# A minibinder at the surface of peptide deformylase

The starting design was a 94-residue minibinder, modelled against peptide deformylase from Bacteroidota. It rested its second and fourth helices on the enzyme, while a loop and a short strand between them reached along one of the target's own strands. Every structure and outcome here was computed, and none was measured in an assay.

Target sequence: MIRPIVAYGAPVLRQQTQKVSKETPGLQQLITDMWQTLDNAAGVGLAAPQIGQPLRIFLVDNRDETAHIRQAFINPSILEYSNTLSTEEEGCLSIPGLLAPVTRPDSITIRYQDADFQTQTATFQGMNARIIQHEYDHVEGRLYLDRLSSLNRTLLRHKLQEVSRGKFRPSYPMQFPLRN

Starting design: LSKKLSLEELAALFAELSARMSPQNRKDLRALMASLARGKREGFPGQVHGPAREPPPEDDPGNREWVMRVLDELGDPQEFMEHRVEAVRENYGQ

Here is the predicted structure of the unmutated complex.
Amino acid sequence: MIRPIVAYGAPVLRQQTQKVSKETPGLQQLITDMWQTLDNAAGVGLAAPQIGQPLRIFLVDNRDETAHIRQAFINPSILEYSNTLSTEEEGCLSIPGLLAPVTRPDSITIRYQDADFQTQTATFQGMNARIIQHEYDHVEGRLYLDRLSSLNRTLLRHKLQEVSRGKFRPSYPMQFPLRN
Amino acid sequence: LSKKLSLEELAALFAELSARMSPQNRKDLRALMASLARGKREGFPGQVHGPAREPPPEDDPGNREWVMRVLDELGDPQEFMEHRVEAVRENYGQ
Repeated sequence: MIRPIVAYGAPVLRQQTQKVSKETPGLQQLITDMWQTLDNAAGVGLAAPQIGQPLRIFLVDNRDETAHIRQAFINPSILEYSNTLSTEEEGCLSIPGLLAPVTRPDSITIRYQDADFQTQTATFQGMNARIIQHEYDHVEGRLYLDRLSSLNRTLLRHKLQEVSRGKFRPSYPMQFPLRN
Repeated sequence: LSKKLSLEELAALFAELSARMSPQNRKDLRALMASLARGKREGFPGQVHGPAREPPPEDDPGNREWVMRVLDELGDPQEFMEHRVEAVRENYGQ
């Protein structure tokens, strides 16, 4: 089932996330729905908070022909960040119509459980590292906006209010916070 | 800004305000403007990830033309500049 993506301003995007286990009720259906939701939006990553679920799960499908990954990251924990940084443009399915330049470490080492709940530790670089860090922010209650300068965050305030009110309606289903 | 300005006048105002900013703040703002204009041109892009297009150096002969082009691509350059004036006051206490 395709789930509505919650927009910027939804409280769940800032909520503390919970770990899951194999026994978590409805987990397999949730992961299936997250994949269908990500694919329908033609996105490269989706975190459970973006569909209203405060759980430590995100998906990545970078669609890169040479470094393609398509996998779930369950109960993730980033262990190491490179000292080398890069700046790339990022957008978010929860913030439609907004792109911004974001500086991040260009390599990370992450511990996580795969879809079979087997523990993995792996190092990712480049675009994979960036997408993983973007999604990891979501399960930590953060947005890429938090990494922008104070001036740029202030400048975006009016645009972000418009996003929250549903002024920008993409092709995928969304749920917008109610505002006066 | 109560007065509606031409695109050329807005670009001149942009340069005047930029002269009062730190080099890093100018770089960050110009990078954001480029990204906002790209988002406008491409409608509702999904998640976008790839090299950020670097703005020309401020002393480049084409810099003023680049500023005018980006402001025009934002769709409402007057509104953007009004929000910029507001953001500068809030962050610099003017």

In the binder's loop, Gln47 hydrogen-bonded to target Glu135 and to the backbone of target Val44 and Gly45. Binder Val48 and Gly50 paired backbone to backbone with target Gly91 and Glu89. From helix 2, Ser35 and Arg38 also engaged Glu89, and Leu32 lay against target Ala100, Asn152 and Leu156. Helix 4 followed the target helix running from Ser150 to His158.

Each step made one mutation in the best design so far, the incumbent, and was judged against it.

## Helix 4 along the target helix

In step 1, the E90Q variant showed essentially unchanged predicted binding. Binder Glu90 had rested on target Thr154 and formed a salt bridge with target Arg157. Neutral glutamine kept the Thr154 contact but gave up the bridge, and binder Glu86 lost its hydrogen bond to target His158. These polar links apparently added little, perhaps because water competes well for such groups. Glu90 stayed.

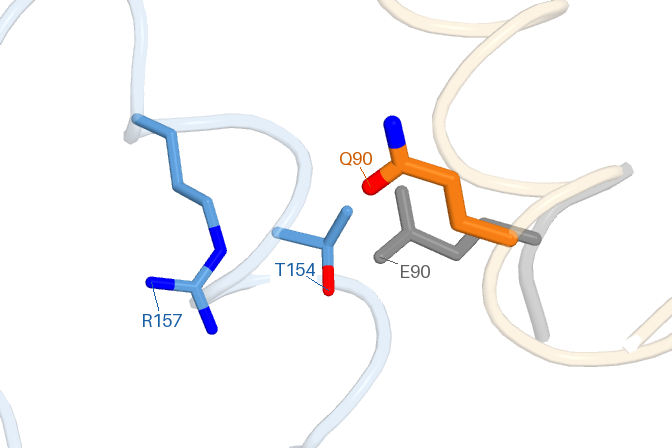
E90Q near target Thr154 and Arg157, with the old side chain in gray, the new one in orange and target residues in blue. Only one of the repeated predictions is pictured each time, with dashes for its possible hydrogen bonds; the text counts only contacts that most of the models share.

Step 2, A87K, left predicted affinity diminished versus the incumbent. Binder Ala87 had fitted against target Thr154 and Leu155, whereas lysine only grazed Ser150 and Leu151. The binder's Glu86 also let go of target His158, and its Glu90 left Thr154 and Arg157. A long, charged side chain probably could not fit where a methyl group had allowed the helices to sit close, and alanine was kept.

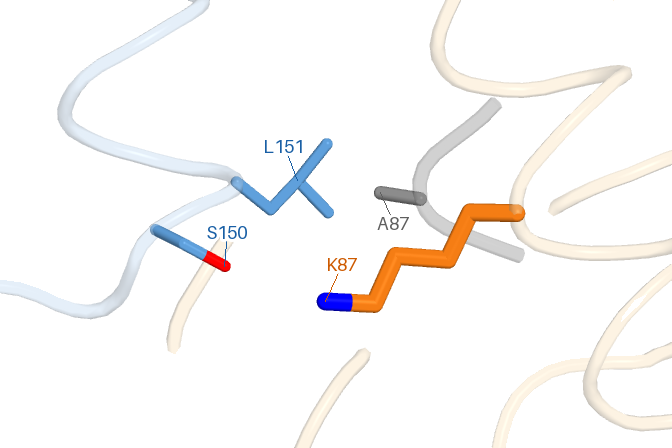
A87K beside target Ser150 and Leu151, with the old binder laid onto the new pose.

## The short strand

Following H49F in step 3, the target was predicted to be bound better than by the incumbent. Binder His49 had only brushed target Val44, Glu89 and Met127. Phenylalanine settled among the target's Val44, Glu90, Met127, Arg130, Ile131 and His134, and binder Ala52 picked up a contact with target Thr87. The valine, methionine and isoleucine give this pocket a greasy lining, which likely suited a nonpolar ring better than the smaller, polar imidazole. The H49F variant became the incumbent.

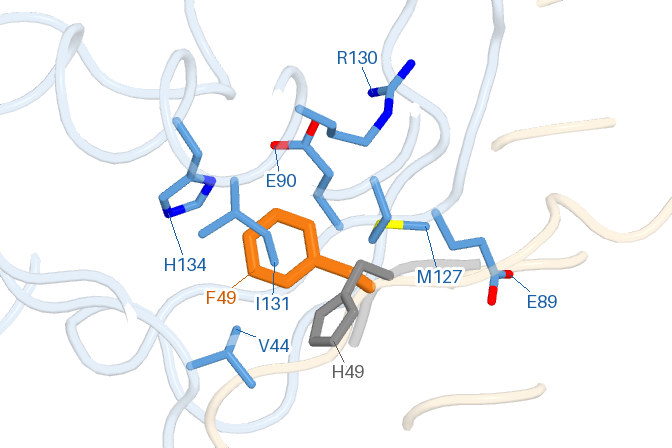
H49F among target Val44, Glu89, Glu90, Met127, Arg130, Ile131 and His134.

Modelled in complex with the target, the G50R variant of step 4 was seemingly a stronger binder. Glycine had offered target Glu89 only a backbone hydrogen bond. Arginine preserved that bond and added a salt bridge to the same residue, although binder Ser35 and Arg38 lost touch with target Leu99. The new charge pair plausibly outweighed those losses, and replacing a flexible glycine may also have steadied the strand. G50R was carried forward with H49F.

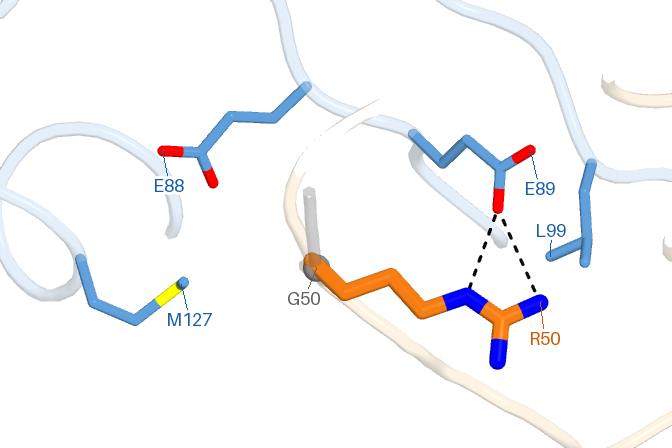
G50R with target Glu88, Glu89, Leu99 and Met127.

## Facing target Leu155 and Asn152

The mutation in step 5 was F80I, and the binder's predicted hold on the target became far looser. Binder Phe80 had leaned on target Leu155 from helix 4, but isoleucine found no lasting contact with the target. In the loop, binder Gln47 also lost a contact with target Gly43. Since both side chains are hydrophobic, shape is the likelier explanation: the shorter, beta-branched isoleucine seemed unable to match the ring's reach. Phe80 remained.

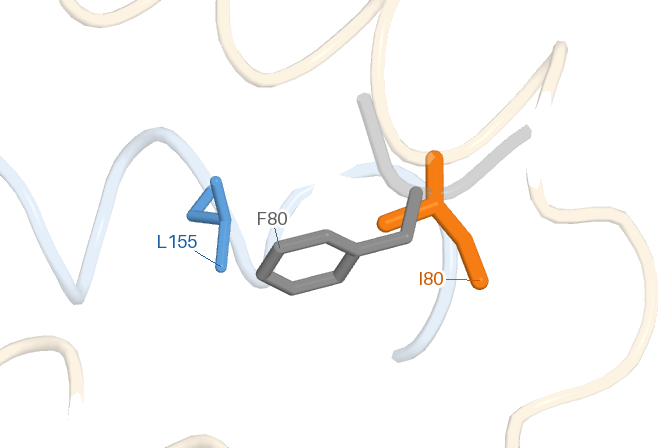
F80I and target Leu155.

With the incumbent as the baseline, D28L in step 6 kept computed affinity about level. Binder Asp28, in helix 2, had hydrogen-bonded to target Asn152 through its own backbone, and leucine did the same. A bond made by the main chain can survive very different side chains, which probably explains why trading an acid for a hydrocarbon mattered so little. The mutation was not kept.

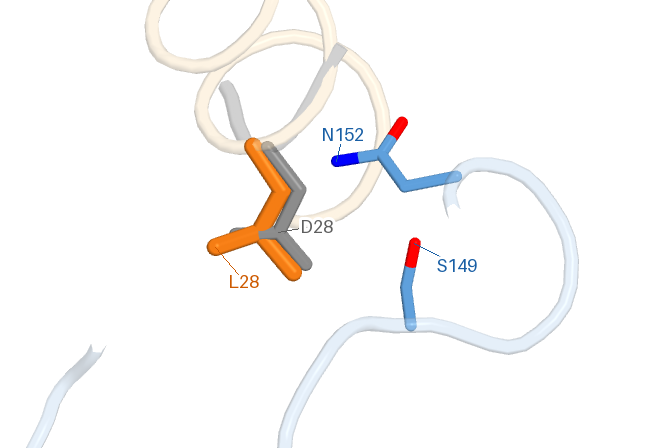
D28L near target Ser149 and Asn152.

## The target loop around Gly97

In step 7, the F44V variant showed much the same predicted binding as the incumbent. Binder Phe44 had covered target Pro96 and Gly97. The valine replacing it touched Gly97, Leu98 and Leu99 instead, while binder Pro45 lost its contact with Leu99. One set of nonpolar contacts seems to have been exchanged for another of similar worth, and the incumbent kept its phenylalanine.

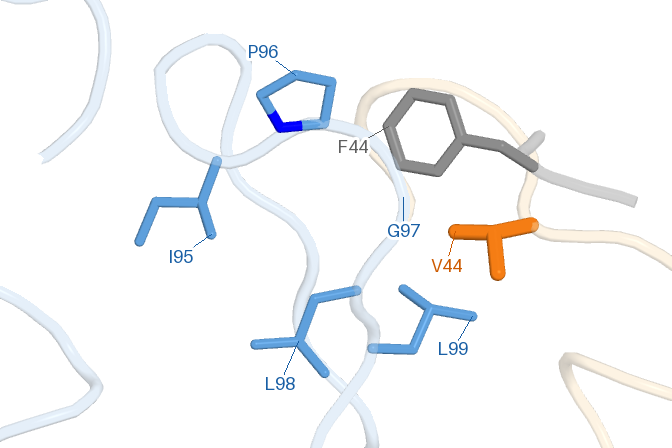
F44V alongside target Ile95, Pro96, Gly97, Leu98 and Leu99.

Step 8, G39N, roughly retained the incumbent's predicted affinity. Binder Gly39, in helix 2, had made no consistent contact, and asparagine reached across to hydrogen-bond with the backbone of target Gly97. Polar groups must shed water to pair with each other, so the new bond may only have repaid that cost. Gly39 stayed in place.

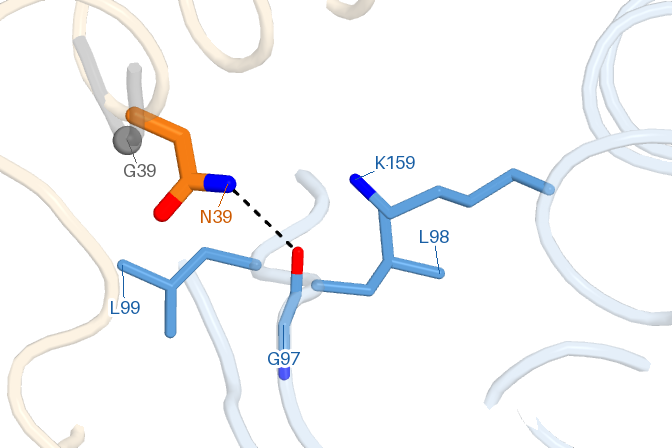
G39N with target Gly97, Leu98, Leu99 and Lys159.

## Around target Leu151 and Leu155

After N25D in step 9, the binder was expected to hold the target better than the incumbent did. Binder Asn25, in helix 2, had skimmed target Ser149, and aspartate made similarly faint contact with Ser149 and Leu151. The contacts do not explain the gain. Because the two side chains are nearly the same shape, an effect of the negative charge is a reasonable guess. N25D joined H49F/G50R in the incumbent.

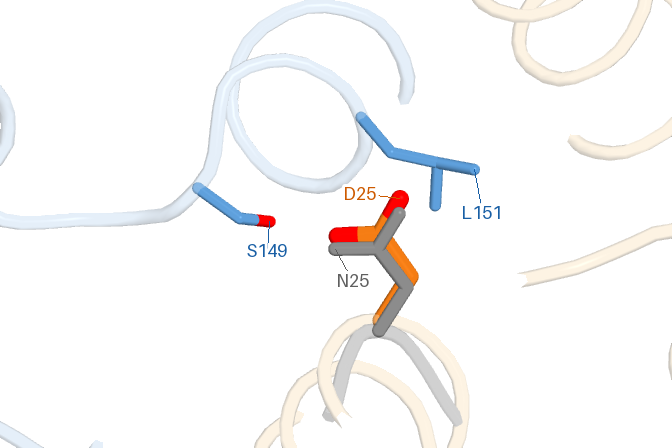
N25D near target Ser149 and Leu151.

In the modelled complex, the D25T variant of step 10 appeared to be a weaker binder. Threonine kept only the glancing contact with target Leu151. Elsewhere, binder Tyr92 came away from Leu151, while binder Ser35 and Phe44 gained contacts with target Ala100 and Phe168, respectively. These mixed shifts offer no clear cause, but aspartate had now outranked both neutral residues tried here, consistent with a role for its charge. Asp25 was retained.

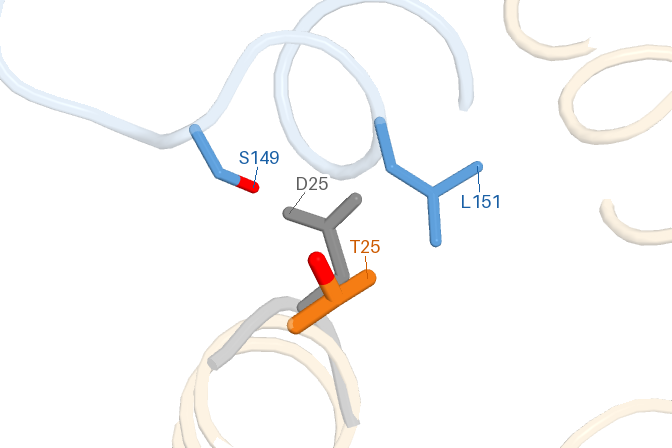
D25T near target Ser149 and Leu151.

Step 11 brought R84L, and the computed effect was a tighter hold on the target. Binder Arg84, in helix 4, had scarcely reached target Leu155, whereas leucine nestled against it. Binder Asp25 also made fuller contact with target Leu151, and binder Tyr92 lost its contact there. Leucine was probably a better neighbour for the nonpolar Leu155 than a flexible, charged arginine, extending the patch formed by binder Phe80 and Ala87. The incumbent became N25D/H49F/G50R/R84L.

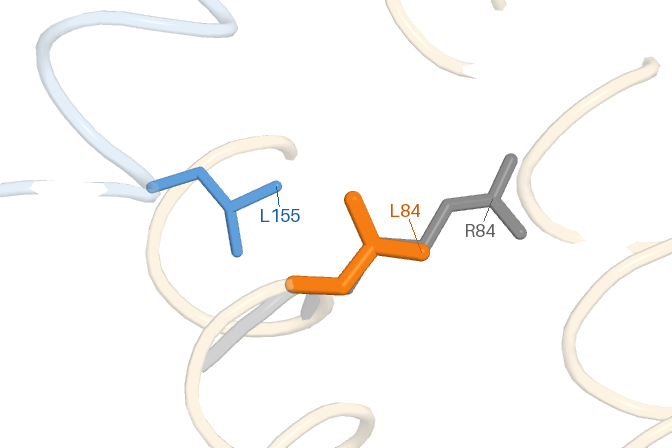
R84L and target Leu155.

## Helix 2 beside target Pro101

Relative to that incumbent, A31V in step 12 left predicted affinity near baseline. Binder Ala31 had sat against target Pro101, and so did valine. Binder Leu32 gained a contact with Pro101 as well, and binder Leu36 met target Leu156. There was apparently room for the larger side chain but little reward for filling it, and Ala31 stayed.

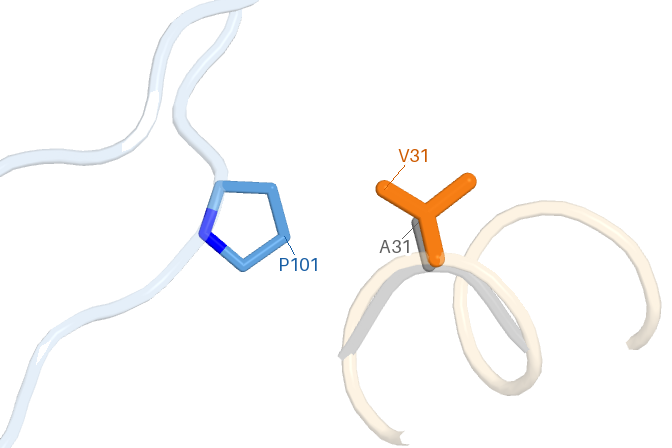
A31V beside target Pro101.

The L32M variant of step 13 showed no appreciable change in modelled binding. Methionine preserved the contacts of binder Leu32 with target Ala100, Asn152 and Leu156, and extended to Pro101 and Leu148. Its wider reach may have been offset by the cost of ordering a more flexible side chain. Leucine was kept.

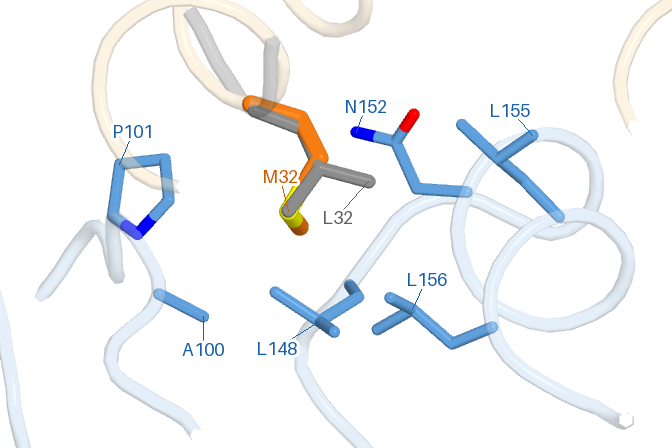
L32M among target Ala100, Pro101, Leu148, Asn152, Leu155 and Leu156.

## The flanks of helix 4

In step 14, V88I preserved about the same predicted affinity as the incumbent. Binder Val88 had been at the very edge of contact with target Leu151, and isoleucine was no more engaged. The additional carbon presumably buried too little surface to matter, and the mutation was set aside.

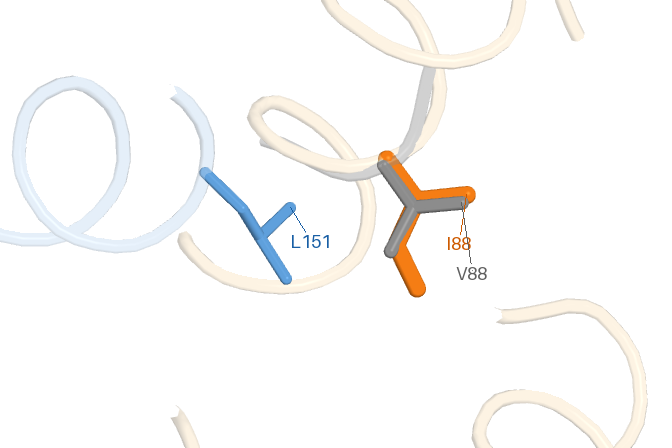
V88I near target Leu151.

Following H83N in step 15, the target was predicted to be bound about as well as by the incumbent. Binder His83 had lain against target His158, and asparagine maintained that contact. This suggests that the position did not need a ring and that a smaller polar group could serve. The incumbent kept His83.

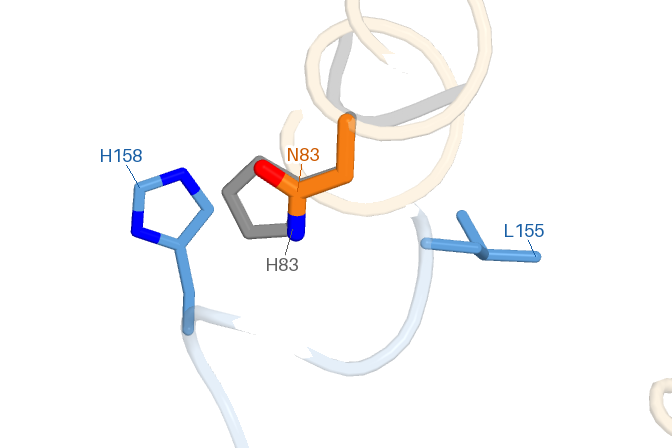
H83N with target Leu155 and His158.

## The interface as a whole

The best design of the series was N25D/H49F/G50R/R84L. It ranked far above the start in predicted binding, and its interface was modelled with confidence.

Final design: LSKKLSLEELAALFAELSARMSPQDRKDLRALMASLARGKREGFPGQVFRPAREPPPEDDPGNREWVMRVLDELGDPQEFMEHLVEAVRENYGQ

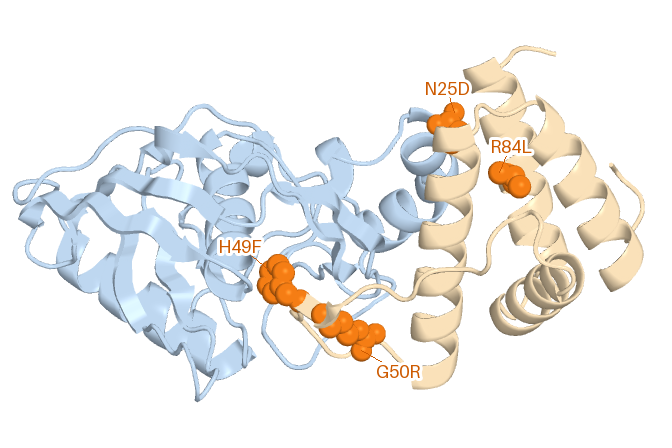
The whole final complex, with the target in pale blue, the binder in pale orange and the side chains of N25D/H49F/G50R/R84L as orange spheres.

Along the binder's loop and strand, the predictions favored phenylalanine at position 49, filling the pocket around target Val44, Met127 and Ile131, and arginine at 50, pairing with target Glu89. The hydrogen bonds of binder Gln47 and Val48, and the links from Ser35 and Arg38 to target Glu89, were present in both the starting and final designs, though none of those binder positions was mutated.

On the binder's helices, the predictions favored a closely fitted nonpolar face around target Leu155: an aromatic ring at 80, leucine at 84 and a small alanine at 87. They also preferred aspartate at 25, near target Leu151, to asparagine or threonine. Binder positions 28, 31, 32, 39, 44, 83, 88 and 90 each tolerated the one alternative tried, and added contacts there brought no predicted gain. The changes to avoid, by these predictions, were a long charged side chain at 84 or 87 and, above all, exchanging the ring at 80 for the shorter, branched isoleucine.